# Designing a minibinder against a HutD-family protein

The target is a HutD-family protein from Alphaproteobacteria.

Target sequence: MKILRASDYKRMPWKNGGGETVEIAVFPAGASIEDFDWRISTATVASDGPFSIFPGVDRTLSILSGAGIELTIDTSEPLILDLDSEPYPFPSDKPVLARLVNGVVTDLNVMTRRSRFSHRVSRQPAPFLLSPSASLRFVLATGNHTIAFGSEAAELGPLDCLALEGEATSDLVISGGTGVFLIELDPDGGDNLR

Starting minibinder: GKAEELAALERFIEEHSPSPEAAREFKRQMRLTFRVLIRQIRLLREKFLREPGKVTEADLEKKRRLFHKVRDDFIARVRAAAAKAAADAQ

Every structure and every effect on binding described here is a computational prediction, and none has been measured.

## The target's Gly150 loop and nearby strands

The starting binder is our first template, meaning the best design so far, to which edits are applied. The first edit is Q40M, in helix 2. The binder's Gln40 hydrogen-bonds to the backbone of target Ala148 and Asp171 and packs against Ala148, Phe149 and Gly150. When Q40M is modeled, the complex is destabilized, and no reliable pose emerges. Methionine is similar in length but lacks the amide, so it probably leaves those backbone groups without a partner.

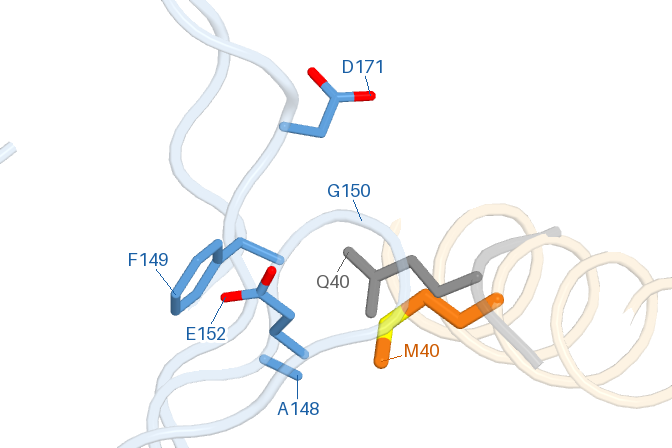
Q40M near target Ala148, Gly150 and Asp171, with the old side chain in gray, the new one in orange and target residues in blue. The close-ups each come from a single predicted structure, whose polar contacts are dashed; the text goes by what most predictions agree on, which may be fewer bonds.

The next design combines L44S and K69P. The binder's Leu44 rests on target Ser151, while Lys69, in helix 3, hydrogen-bonds to target Thr146 and touches Ser175. Predicted affinity drops sharply, and the binder cannot be placed with confidence. Proline lacks the backbone NH that a helix needs, making it the natural suspect, but serine also removes packing surface and the effects cannot be separated.

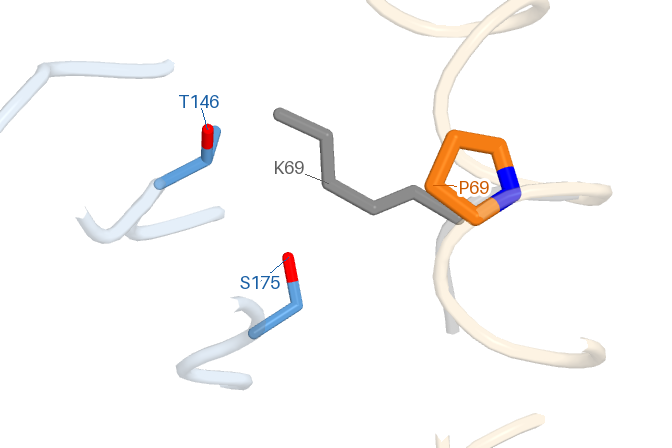
K69P, overlaid on the template's pose, beside target Thr146 and Ser175.

K63F replaces a helix 3 lysine that hydrogen-bonds to the backbone of target Gly150 and Glu152. The binder with K63F should bind more tightly than the template. Phe63 lies against target Ala148, Ser151, Glu152 and Ala153, although the binder's Gln40 loses touch with Phe149. The small alanines probably leave a surface that a flat ring covers well, repaying the lost hydrogen bonds. K63F joins the template.

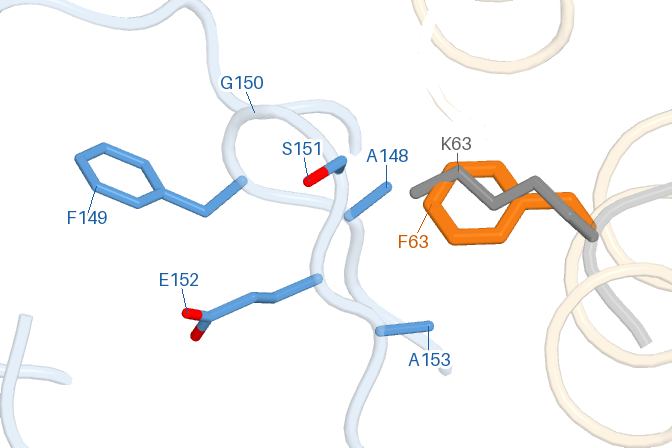
K63F among target Ala148, Gly150, Ser151, Glu152 and Ala153.

## Around the Pro127 loop and Thr146

L32Q and R77Q come together. The binder's Leu32, in helix 2, only grazes target Leu129, and Arg77, in helix 3, packs against target Pro125 and Ala126. Against the template, the pair likely wins on binding. Gln32 makes fuller contact with Leu129, while Gln77 keeps the arginine's packing and adds a hydrogen bond to the Ala126 backbone. An amide suits a loop with accessible backbone, but either edit could account for the gain. Both are carried forward.

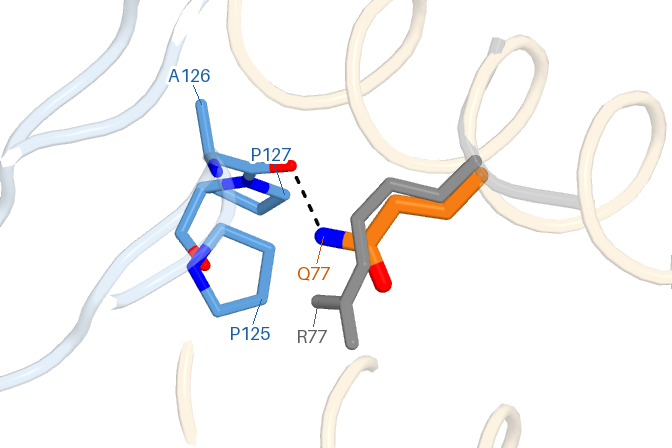
R77Q beside target Pro125, Ala126 and Pro127.

K69Y changes the binder lysine that hydrogen-bonds to target Thr146. In this variant, the predicted interaction is weakened. Tyr69 packs against Thr146 without the hydrogen bond, and the binder's Gln77 picks up contact with Pro127. The added packing apparently does not make up for the lost polar contact, so Lys69 stays.

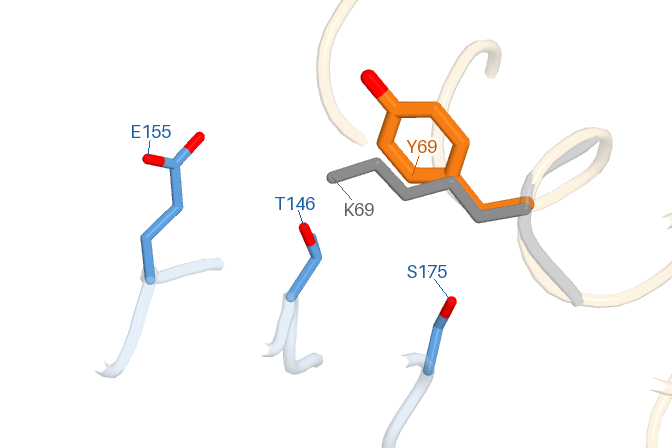
K69Y near target Thr146, Glu155 and Ser175.

V70Y alters the helix 3 valine that sits against target Pro127. When it is modeled, the complex is strongly destabilized. The binder adopts a different pose, with Tyr70 touching target Phe27 and Pro28 and hydrogen-bonding to Asp37. The ring is probably too large for the space beside Pro127. New contacts, even a hydrogen bond, need not mean a better design.

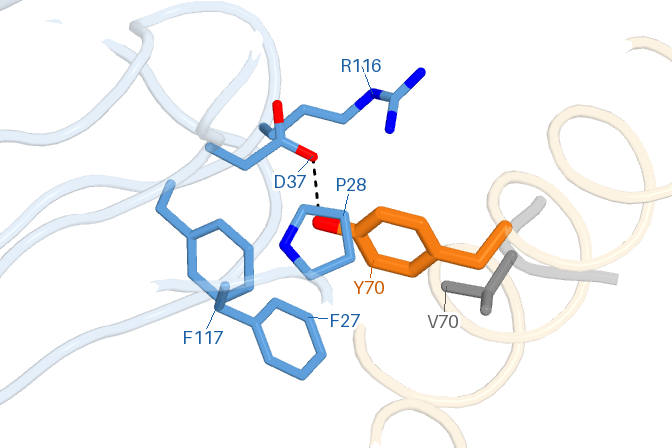
V70Y, with the template overlaid on the variant's pose, near target Phe27, Pro28 and Asp37.

Next is D73L, one helical turn along. The binder's Asp73 packs against target Ala126, Pro127 and Ser175, and hydrogen-bonds to Ser175 and the backbone of Gly176. Predicted affinity falls steeply, leaving no trustworthy pose. Leucine branches much as aspartate does but cannot accept hydrogen bonds, which suggests that the carboxylate matters more than the shape.

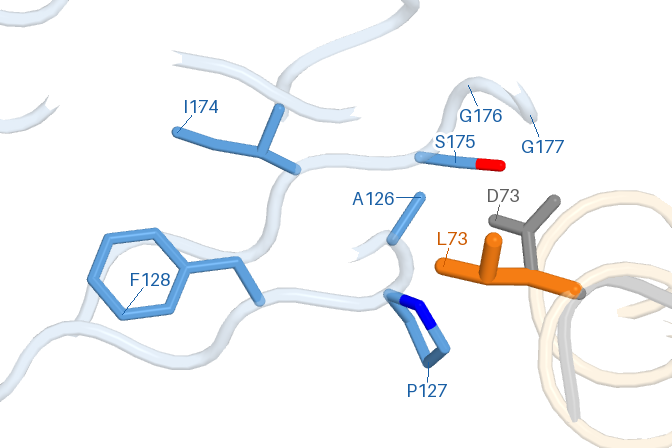
D73L, overlaid on the template's pose, near target Ala126, Pro127, Ser175 and Gly176.

## The Thr146–Ala153 stretch and Ser175

L44F is paired with F63Y. The binder's Leu44 now only brushes target Ser151, and Phe63 covers Ala148, Ser151, Glu152 and Ala153. This design should bind less tightly than the template. Phe44 gains no real contact. Tyr63 hydrogen-bonds to the backbone of Gly150 and Glu152 but no longer packs on Ser151. Elsewhere, the binder's Gln40 gains packing on Ala148 and Asp73 loses its bond to Ser175. The hydroxyl may shift the ring unfavorably, though neither edit can be blamed alone, and both are dropped.

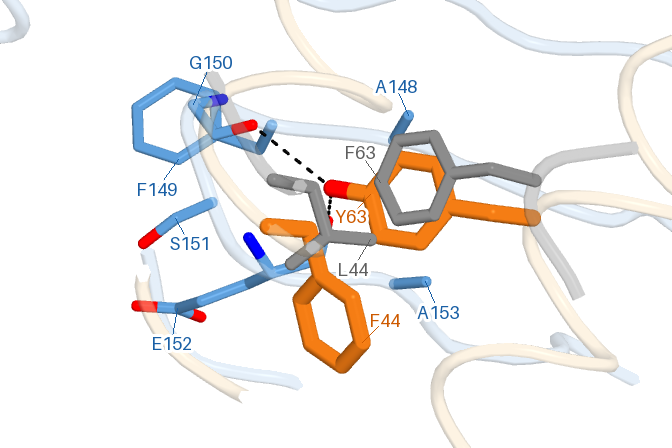
F63Y and L44F around target Ala148, Gly150, Ser151, Glu152 and Ala153.

L66R replaces a helix 3 leucine lying on target Thr146 and Ala148. Against the template, it likely loses on binding by a wide margin, and no dependable pose is found. A long, charged side chain is presumably hard to accommodate where leucine fits closely against the strand.

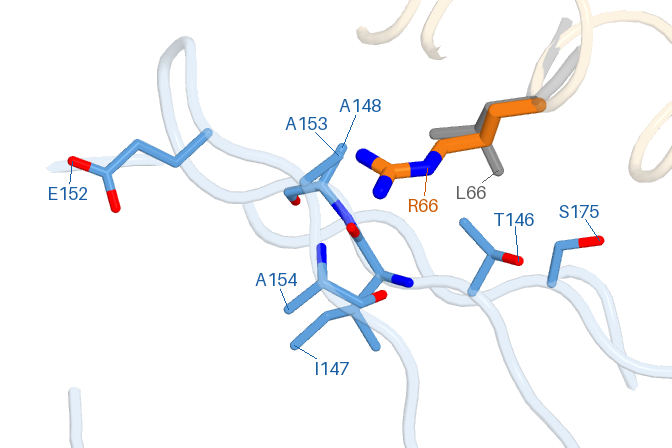
L66R, overlaid on the template's pose, near target Thr146, Ala148 and Ala153.

L44I swaps the binder leucine that skims target Ser151 for its isomer. In this variant, the predicted interaction is preserved at about the same strength. Ile44 packs more fully on Ser151, while the binder's Asp73 loses its hydrogen bond to Ser175. This lightly engaged position seems to accept either aliphatic shape, and the template keeps Leu44.

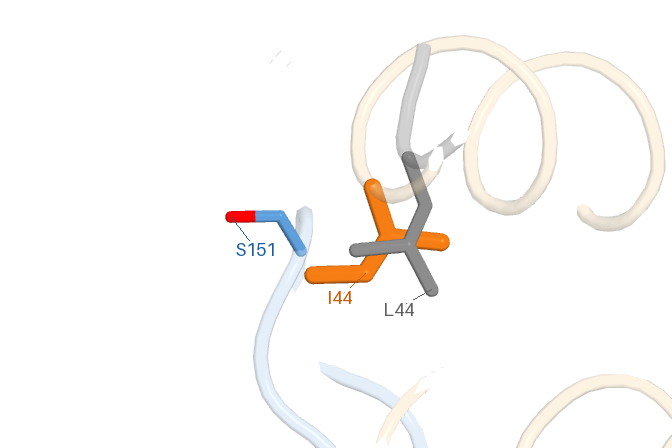
L44I beside target Ser151.

The following design carries K62E and D73V, both in helix 3. The binder's Lys62 touches target Ala153, and Asp73 bonds to Ser175 and the Gly176 backbone. When the pair is modeled, the complex is severely destabilized and has no convincing pose. Valine, like leucine, cannot make the aspartate's hydrogen bonds, while Glu62 could be repelled by nearby target Glu155. Either or both may be responsible.

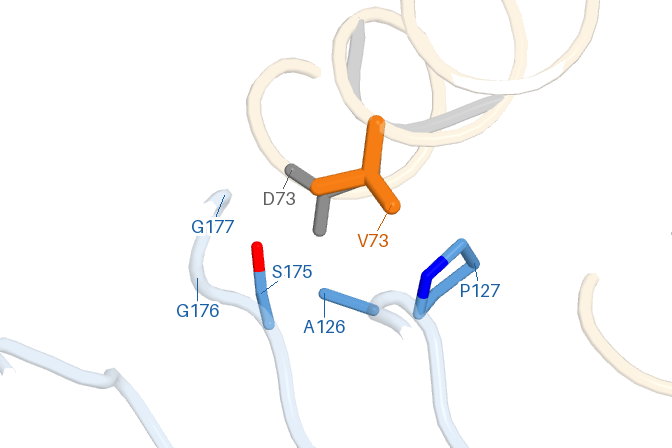
D73V, overlaid on the template's pose, near target Pro127, Ser175 and Gly176.

## Across the site from Gly176 to Leu129

D73E edits the same binder aspartate, with its packing on target Ala126, Pro127 and Ser175 and its bonds to Ser175 and Gly176. Predicted affinity rises sharply. Glu73 keeps all of these contacts, so its own partners do not explain the gain. Elsewhere, the binder's Thr33 and Val36 gain packing on target Val173, and Gln40 on Ala148, while Gln32 loses Leu129 and Gln77 stops packing on Ala126. The extra methylene may let the carboxylate hold its bonds while helix 2 settles more closely. D73E enters the template.

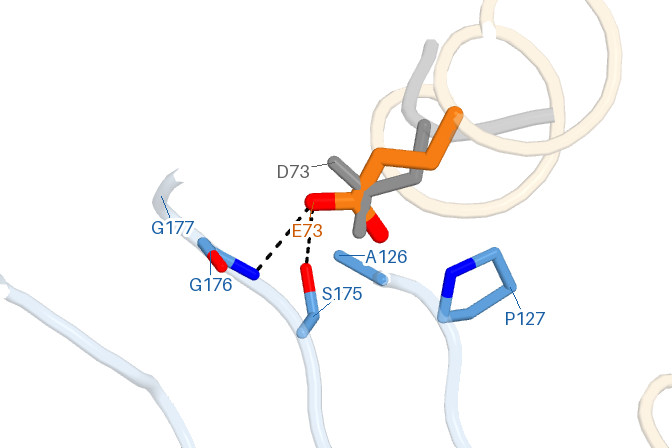
D73E among target Ala126, Pro127, Ser175 and Gly176.

L66S changes the binder leucine that, in this template, rests on target Thr146. The binder with L66S should bind far less tightly than the template, and its placement becomes uncertain. Small, polar serine probably leaves a gap. Together with L66R, this suggests that the position needs a medium-sized nonpolar side chain.

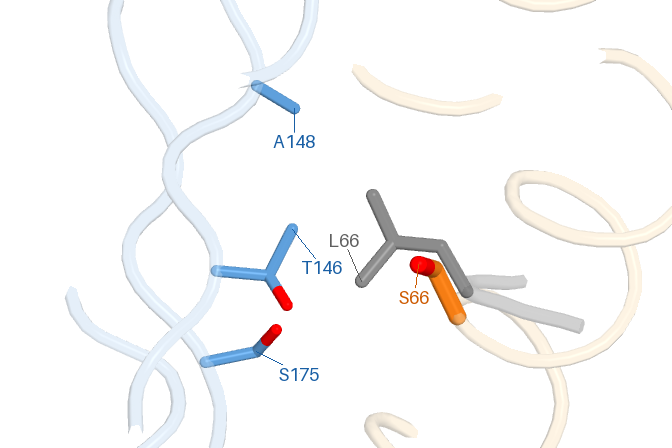
L66S near target Thr146, Ala148 and Ser175.

F63N and V70W are made together. The binder's Phe63 covers target Ala148 and Ser151 through Ala153, and Val70 contacts Pro127. Against the template, this design likely loses heavily on binding. The pose changes, leaving Asn63 without a consistent partner and Trp70 just grazing target Val104. The displacement recalls V70Y and fits crowding at position 70, but losing the Phe63 ring may also contribute.

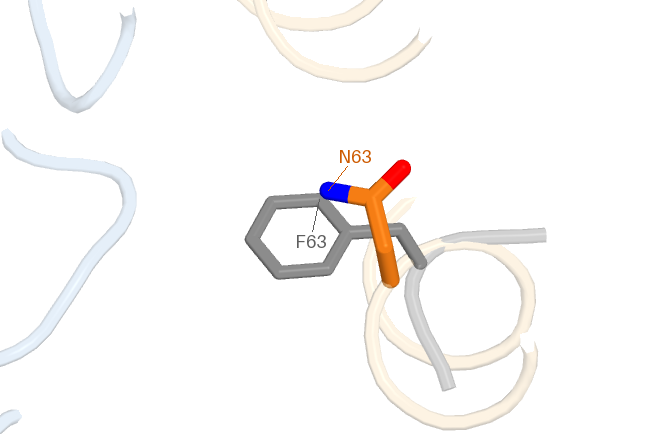
F63N, with the template overlaid on the variant's pose and no target residue near enough to draw.

V36M replaces a helix 2 valine nestled against target Leu129, Asp171 and Val173. In this variant, the predicted interaction is greatly weakened. Met36 still touches Leu129 and Asp171 but loses Val173. A compact, branched side chain probably fits this spot better than a long, flexible one, so Val36 stays.

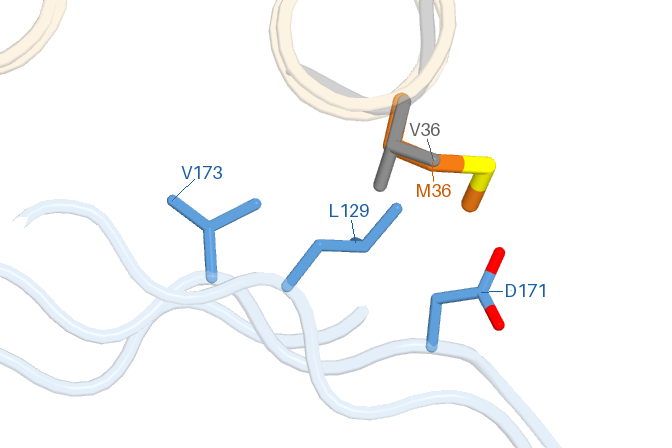
V36M beside target Leu129, Asp171 and Val173.

## The whole interface

The best design overall is the D73E variant, which carries L32Q, K63F, D73E and R77Q. Its interface is modeled with confidence, and it is predicted to bind far better than the starting binder.

Final sequence: GKAEELAALERFIEEHSPSPEAAREFKRQMRQTFRVLIRQIRLLREKFLREPGKVTEADLEKFRRLFHKVRDEFIAQVRAAAAKAAADAQ

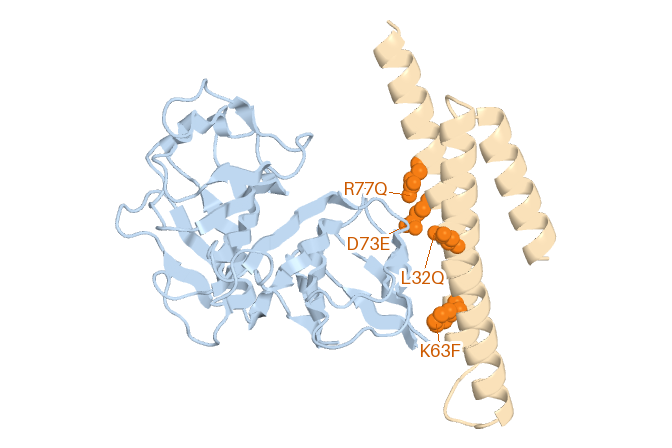
The final complex, with the target in pale blue, the binder in pale orange and side chains that differ from the start as orange spheres.

The predictions favor a binder that combines closely fitted packing with hydrogen bonds to the target's backbone. On the polar side, they favor a carboxylate at binder position 73, preferably glutamate, for target Ser175 and Gly176, and glutamine at 40 for the backbone of Ala148 and Asp171. Gln77 bonds to the Ala126 and Pro127 backbone, though its benefit is never separated from that of Gln32. Lys62 forms a salt bridge with target Glu155 in the final model, and lysine is preferred to tyrosine at 69.

For packing, they favor phenylalanine at binder position 63 over target Ala148 and Ala153, leucine at 66 against Thr146, valine at 70 against Pro127, and valine at 36 against Leu129 and Val173. The binder's Thr33 and Phe74 add contact but are untested, and position 44 accepts leucine or isoleucine.

The predictions argue against nonpolar replacements at 40 or 73, large rings at 70, charged or small polar residues at 66, and a longer side chain at 36. Proline within helix 3 is also best avoided, chiefly on general structural grounds.